Mutating a minibinder against a stress-response A/B barrel protein

The target is a stress-response A/B barrel domain-containing protein from Burkholderiaceae.

Target sequence: MIPSKGPVRHIVLCRFRSEVAAPSRLAFFEQIRRLAEIPEIAFTNFQCGPNISPEGYGLDLADGFMMDFDSRDECFIYLAHPTHRAIVARLIEALEGGVHGLLVFDITLDSHEKPERKTRPVLHQHGNARSSRTAQPHD

Starting binder: SKKLKKVIEKIKKGEYTDEELRKILSKAGEPEKRFIKKAVLFFKALKAGKSEEFLKSRLEKMQELAKLIGLSEKEFDEYVFN

Modelled complex:
Amino acid sequence: MIPSKGPVRHIVLCRFRSEVAAPSRLAFFEQIRRLAEIPEIAFTNFQCGPNISPEGYGLDLADGFMMDFDSRDECFIYLAHPTHRAIVARLIEALEGGVHGLLVFDITLDSHEKPERKTRPVLHQHGNARSSRTAQPHD
Amino acid sequence: SKKLKKVIEKIKKGEYTDEELRKILSKAGEPEKRFIKKAVLFFKALKAGKSEEFLKSRLEKMQELAKLIGLSEKEFDEYVFN
């Protein structure tokens, strides 16, 4: 079965070589963020930064970024774009073990407004889920 | 706005440079920027011969964004289908 056509969160974690200082890491991420200036690259919600988890389960992936696409196809347009590919090629040269310092993880995003059967998924803590304001959806 | 209509017309015809669109996008607010980008993607997919089902899903997203920027259904139809 084909994965969901809905929104996708694209998550990229990086294991930089130890000599790559924080300003250089941020400069790579800024180059990625600025890809949103390209008309056919349509991601939103870009975030980046160091891993701040105290848990010790990061596998030395100490920095990363993420963004959202409205569909898998739009993510593929971004991935295939020559400007993106050029930035990634340089990023990989800065990673410990090259491509092995890169972890890419895509997840689908739920539509919280209209679940297939009802408007509100149970997973929300807010009153907007099942308890909310204007219930409504129906099968 | 009438300026947005002209931008969409250029996108429909493919008569623009990346630099021209980047300037337009830099001046647009977020909902309008998203709408313009979706128009770029829609008309490129149309020219590429993508399926009607594919195009319909992109058109639905454009219609959603059009509401956020205050376009009426009539204005949207005029801008996109004219």
């Amino acid at each position: 079965m084909i994965p969901s056509k809905g929104p996708v969160r694209h998550i990229v974690l990086c294991r930089f070589r130890s000599e790559v200082a924080a300003p250089s890491r941020l400069a790579f991420f800024e180059q990625i963020r600025r890809l949103a200036e390209i008309p056919e690259i349509a991601f939103t919600n870009f975030q980046c930064g160091p891993n701040i988890s105290p848990e010790g389960y990061g596998l030395d992936l100490a920095d990363g970024f993420m963004m959202d696409f409205d569909s898998r196809d739009e993510c593929f347009i971004y991935l295939a774009h020559p400007t993106h590919r050029a930035i990634v090629a340089r990023l990989i040269e800065a990673l410990e073990g090259g491509v092995h310092g890169l972890l890419v993880f895509d997840i689908t995003l739920d539509s919280h407004e209209k679940p297939e059967r009802k408007t509100r998924p149970v997973l929300h803590q807010h009153g907007n889920a099942r308890s909310s304001r204007t219930a409504q959806p129906h099968d | 706005s009438k300026k947005l209509k002209k931008v969409i017309e250029k996108i429909k015809k493919g008569e623009y440079t990346d630099e021209e669109l980047r300037k337009i996008l830099s001046k647009a607010g977020e909902p309008e920027k998203r709408f313009i980008k979706k128009a770029v993607l829609f008309f490129k997919a149309l020219k590429a011969g993508k399926s009607e089902e594919f195009l319909k899903s992109r058109l639905e997203k454009m219609q959603e964004l059009a509401k956020l920027i205050g376009l009426s259904e009539k204005e949207f139809d005029e801008y996109v289908f004219n």

All structures and changes in binding described here are computed predictions, not measurements.

1. Does R34F reduce binding to the target? Yes, predicted binding falls sharply. Arg34, on binder helix 3, rests against target Thr44 and forms a salt bridge with Asp70. Phenylalanine cannot keep that bridge, which may matter in this starting context, and the variant finds no reliable placement.

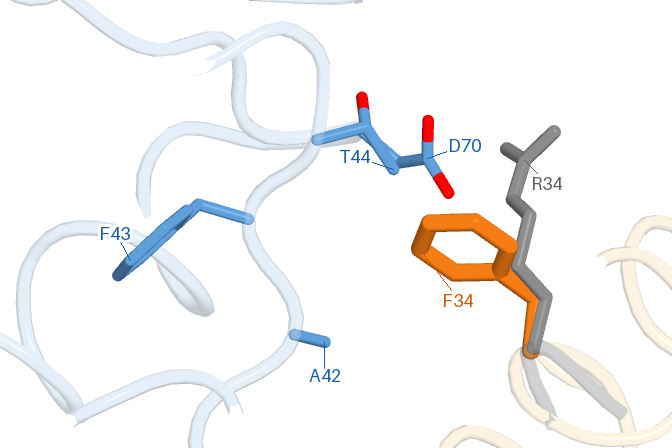
R34F near target Ala42, Thr44 and Asp70, with the old side chain gray, the new one orange and target residues blue. Dashes in these pictures mark polar contacts in a single prediction; only those that persist from model to model count as bonds in the text.

2. Would I regret ordering F54I/K56E? No, predicted binding improves, and this becomes the working design. On binder helix 4, Phe54 lies against target Asp73, while the smaller isoleucine only grazes it. Neither residue at position 56 holds a steady contact. The binder shifts, but the contacts do not explain the gain.

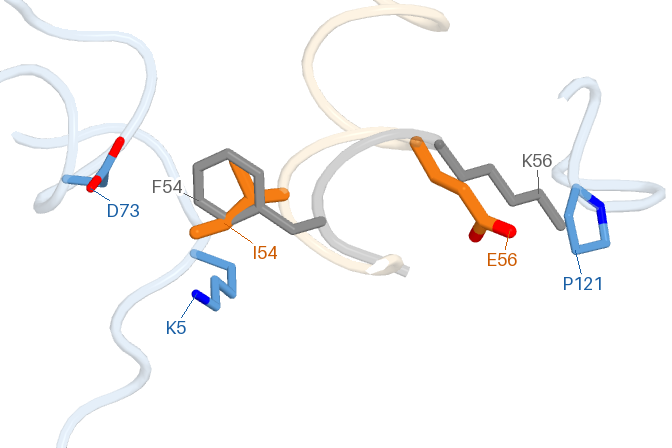
F54I/K56E with target Lys5, Asp73 and Pro121.

3. Any binding benefit from E56Y/L59F? None; the pair is a predicted liability. On binder helix 4, Tyr56 reaches target Thr119 where glutamate had no steady partner, but Phe59 loses leucine's contact with target Val122. The loss may outweigh the gain.

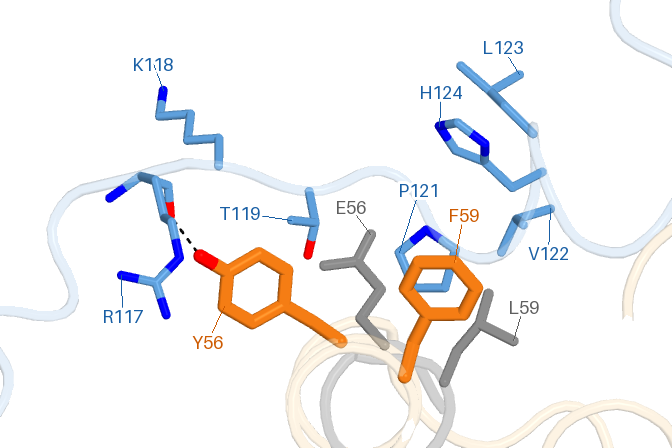
E56Y/L59F with target Thr119, Val122 and their neighbors.

4. Does E60K/Q63E weaken binding? No, predicted binding holds, though neither mutation is kept. On binder helix 4, Lys60 settles against the oppositely charged target Glu116, which Glu60 only brushed. Position 63 stays unengaged, and binder Phe42 loses target Leu123, perhaps offsetting any benefit.

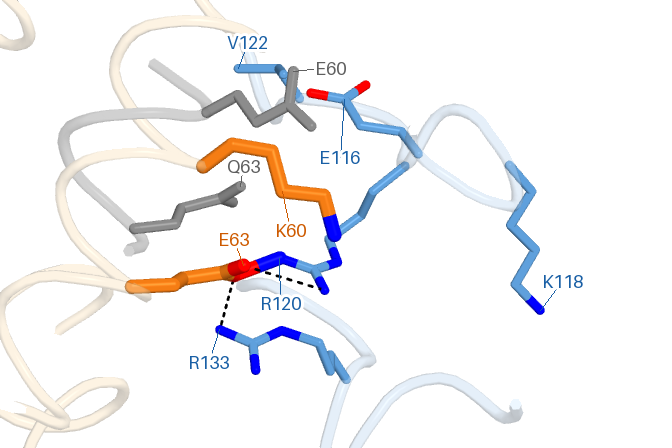
E60K/Q63E with target Glu116, Lys118 and Arg120.

5. Is L4D an order I'd regret? Probably; modelled binding gets worse. Position 4, on binder helix 1, has no steady target contact either way, yet the binder shifts and its Arg22 leaves target Pro39. Replacing a hydrophobic side chain with a charged one may disturb the binder's own fold.

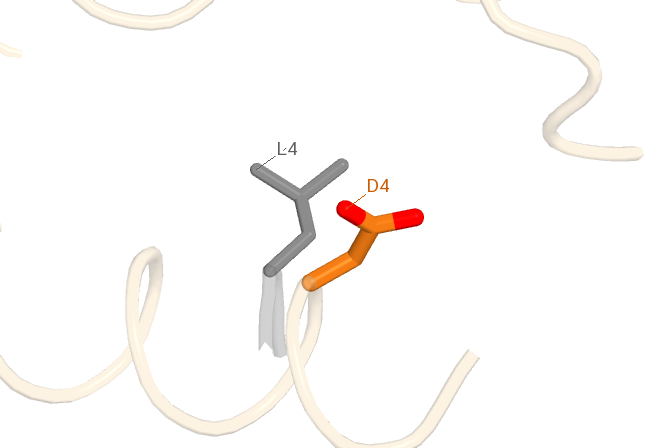
L4D, with no target residue close enough to draw.

6. Is there anything to gain from E32N/E53Q? No, predicted binding declines. Position 32, on binder helix 3, stays clear of the target. On helix 4, Glu53 lies against target Lys5, whereas the neutral glutamine hardly reaches it. Lost charge attraction is a plausible cause, though neither mutation is tried alone.

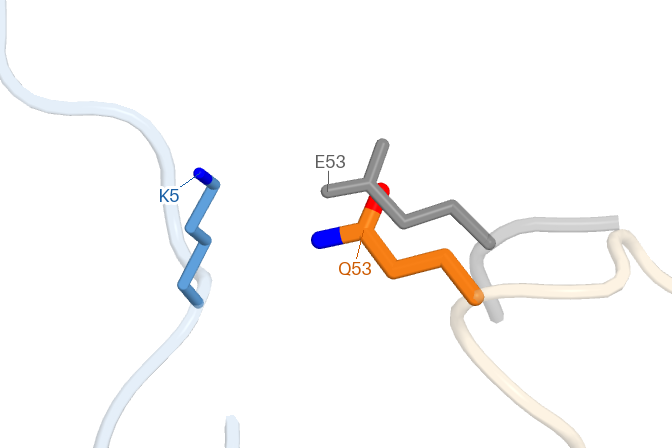
E53Q beside target Lys5.

7. Does L41V/E75D reduce binding? Yes, predicted binding drops steeply, and the complex has no dependable arrangement. Leu41, on binder helix 3, nestles against target Glu40 and Glu74, while Glu75 on helix 5 has no steady partner. Valine's shorter reach and poorer fit to helices make it the likelier cause.

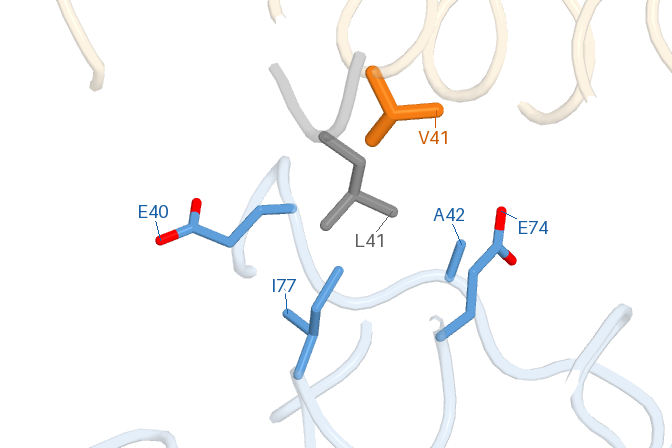
L41V among target Glu40, Ala42, Glu74 and Ile77.

8. Would I regret ordering R22I/E56N? Not really; predicted binding is about the same, and the working design stands. On binder helix 2, Ile22 keeps arginine's contact with target Pro39 but gives up its salt bridge to Glu37. Binder Asn56 may compensate by meeting target Val122 and hydrogen-bonding to the Leu123 backbone.

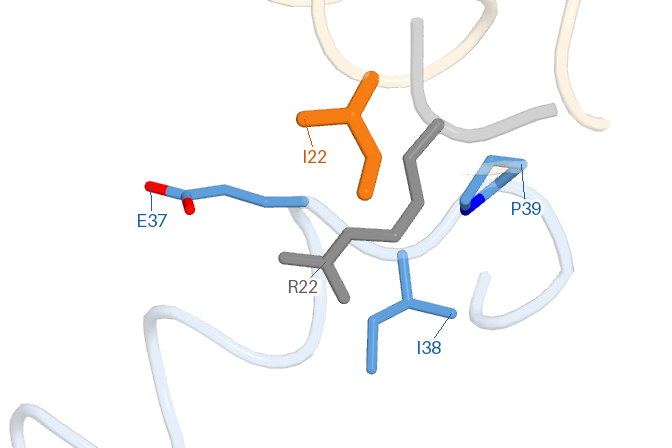
R22I beside target Glu37, Ile38 and Pro39.

9. Any benefit from L59F alone? None; it is predicted to weaken binding. The binder's phenylalanine touches target Val122 as leucine does, but the binder moves. The bulkier ring may fit less comfortably, which could also account for the E56Y/L59F result.

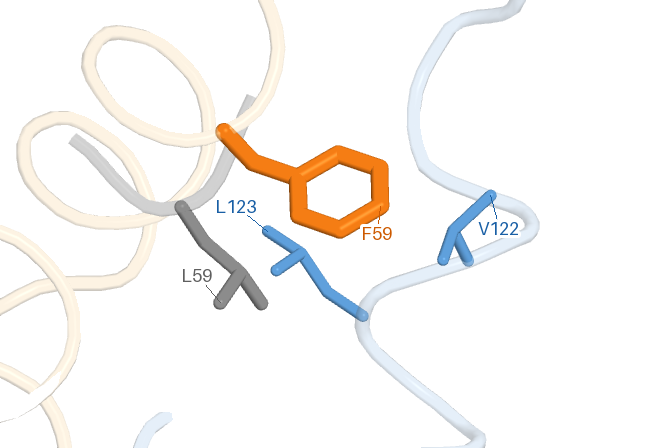
L59F beside target Val122 and Leu123.

10. Does E56T/I69L cost any binding? No, the prediction stays about level, and the pair is set aside. Neither helix 4 position engages the target before or after. As the binder shifts, its Ile54 meets target Asp73 and its Asp77 pairs with target Arg120, to no net advantage.

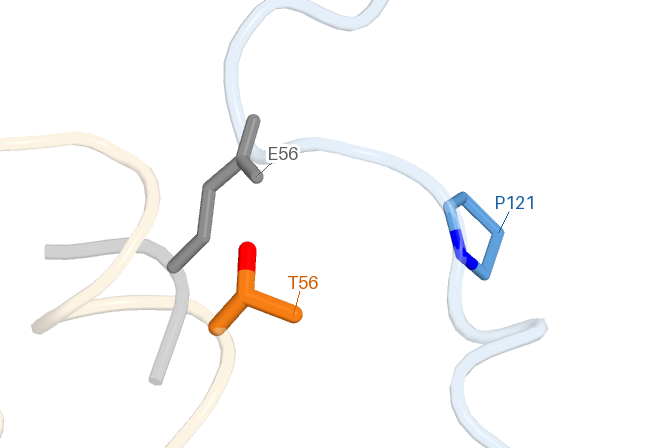
E56T near target Pro121.

11. Is K38F/L59F something I'd regret ordering? Very probably; predicted binding is far worse, with no convincing docked position. Lys38, on binder helix 3, forms salt bridges with target Asp70 and Glu74, which phenylalanine cannot do. Since L59F alone, beside target Val122, does less damage, losing the lysine probably deepens the fall.

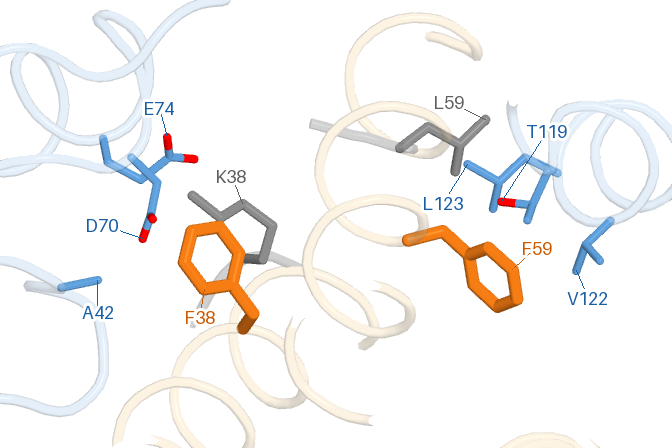
K38F/L59F with target Asp70, Glu74 and Val122.

12. Does E32D/Y79E bring any benefit? No, it harms predicted binding. These positions, on binder helices 3 and 5, make no steady target contact in either form, and binder Ile54 even gains contact with target Asp73. The interface offers no explanation; the binder's own stability may suffer.

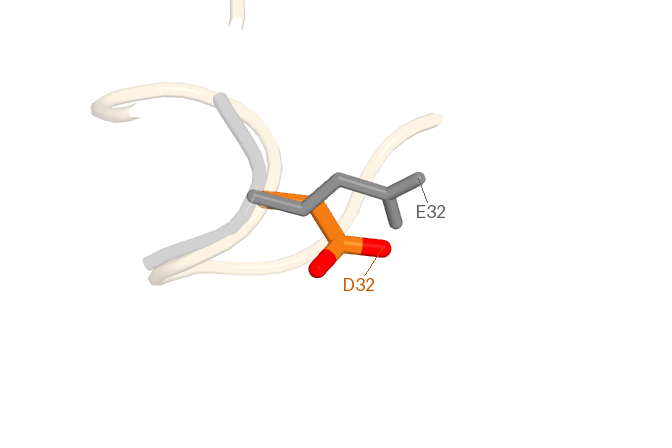
E32D, with no target residue close enough to draw.

13. Does L21F/V40H reduce binding? Yes, by a large predicted margin, leaving the binder's position uncertain. Leu21, on binder helix 2, rests on target Pro39, and Val40 on helix 3 skims target Pro39 and Glu40. Larger rings may crowd this loop, though either mutation could be responsible.

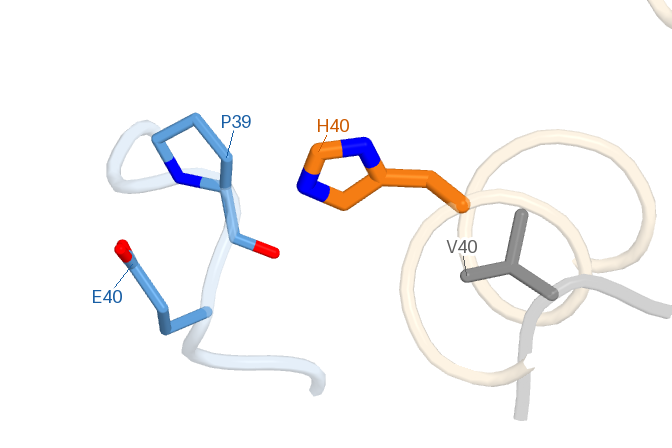
V40H beside target Pro39 and Glu40.

14. Would ordering L55V/E56M be cause for regret? Not really; computed binding hardly changes, and neither mutation carries forward. Shortening binder Leu55 removes its contact with target Leu123, which binder Phe42 also loses, while the previously unengaged position 56 now brushes target Ala129. The Leu123 contacts appear dispensable.

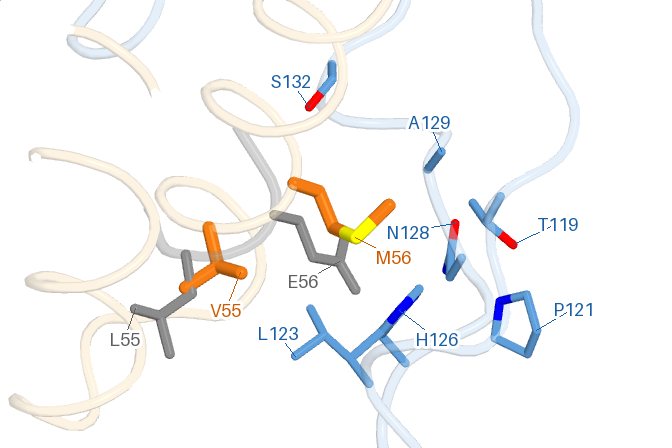
L55V/E56M with target Leu123, Ala129 and nearby residues.

15. Any binding benefit from R58Y? Yes, a large predicted one, and the variant becomes the working design. Arg58, on binder helix 4, forms salt bridges with target Asp73 and Glu74. Tyrosine lies against both and hydrogen-bonds to Asp73, so its ring may supply a closer fit while still offering a polar partner. The binder also resettles, its Arg34 bridging to target Asp70, its Lys38 pressing against that same residue and its Arg22 meeting target Ile38.

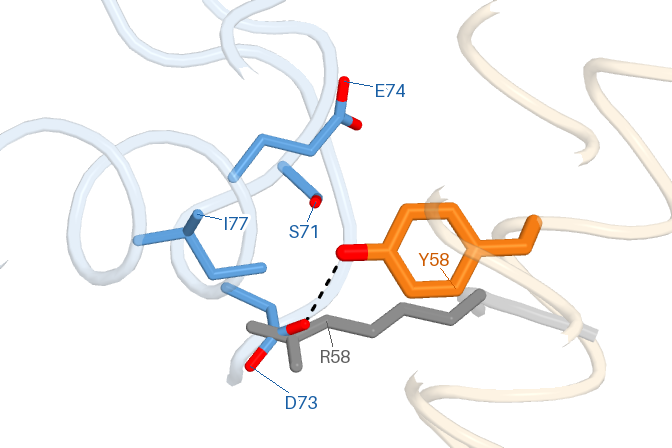
R58Y with target Ser71, Asp73, Glu74 and Ile77.

16. Does L25M/R34F reduce binding? No, predicted binding increases, and both mutations join the working design. On binder helix 2, Met25 keeps leucine's contact with target Pro39. Binder Phe34 gives up the Asp70 salt bridge but covers target Ala42 as well as Thr44, small side chains that plausibly suit a flat ring. Binder Lys37 gains a hydrogen bond to the target Ile38 backbone, while binder Arg22 moves from Ile38 and Pro39 to Glu37. R34F did badly in the starting binder, so Met25 or the intervening mutations seem to change what this site accepts.

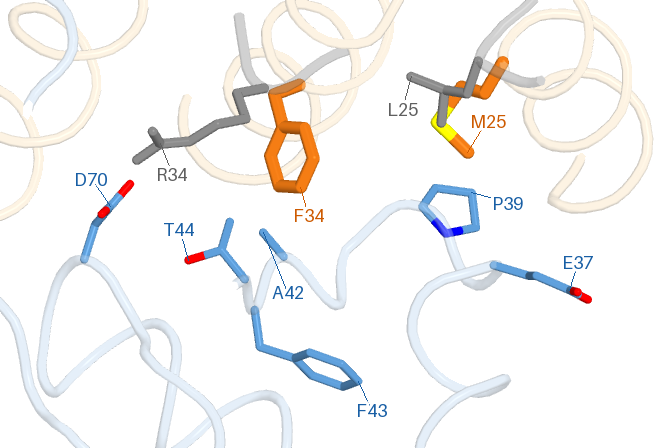
L25M/R34F with target Pro39, Ala42, Thr44 and Asp70.

17. Would I regret ordering E56Y? Not really; predicted binding is essentially unchanged, and Glu56 stays. The binder's glutamate only grazes target Arg120, whereas tyrosine lies along Arg120, Pro121 and Leu123 and hydrogen-bonds to the Pro121 backbone. However, binder Asp77 and Phe81 both lose target Arg120, so the new contacts may merely replace old ones.

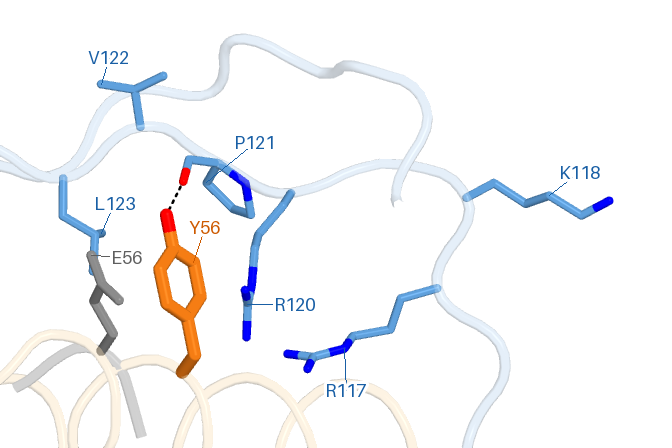
E56Y with target Arg120, Pro121 and Leu123.

The best design carries L25M/R34F/F54I/K56E/R58Y. It has a confidently modelled interface and is predicted to bind far better than the starting binder.

Final binder: SKKLKKVIEKIKKGEYTDEELRKIMSKAGEPEKFFIKKAVLFFKALKAGKSEEILESYLEKMQELAKLIGLSEKEFDEYVFN

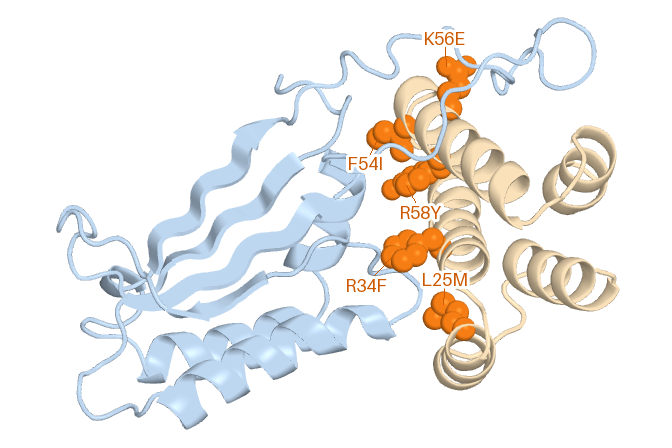
The final complex, with the target pale blue, the binder pale orange and the mutated side chains as orange spheres.

What does this target want from a binder? The predictions favor an interface centered on the target's Ala36–Thr44 stretch and its acidic Asp70, Asp73 and Glu74. Flexible hydrophobic side chains, binder Leu21 and Met25, cover target Pro39, and binder Leu41 fits against target Glu40, Glu74 and Ile77. Binder lysines supply the polar contacts: Lys37 to the loop backbone, Lys38 to Asp70 and Glu74, and Lys44 to Glu40. The clearest single gain is binder Tyr58, which combines packing with a hydrogen bond to target Asp73. Binder Phe34 suits target Ala42 and Thr44, but is favored only alongside the other retained mutations.

The predictions argue against phenylalanine at binder position 59 and charging Leu4. Less certainly, since these changes come in pairs, they disfavor removing the charge of Lys38 or Glu53, shortening Leu41, and putting rings at positions 21 and 40. Extra contacts from binder position 56 to the target's Thr119–Ala129 region bring no evident predicted gain.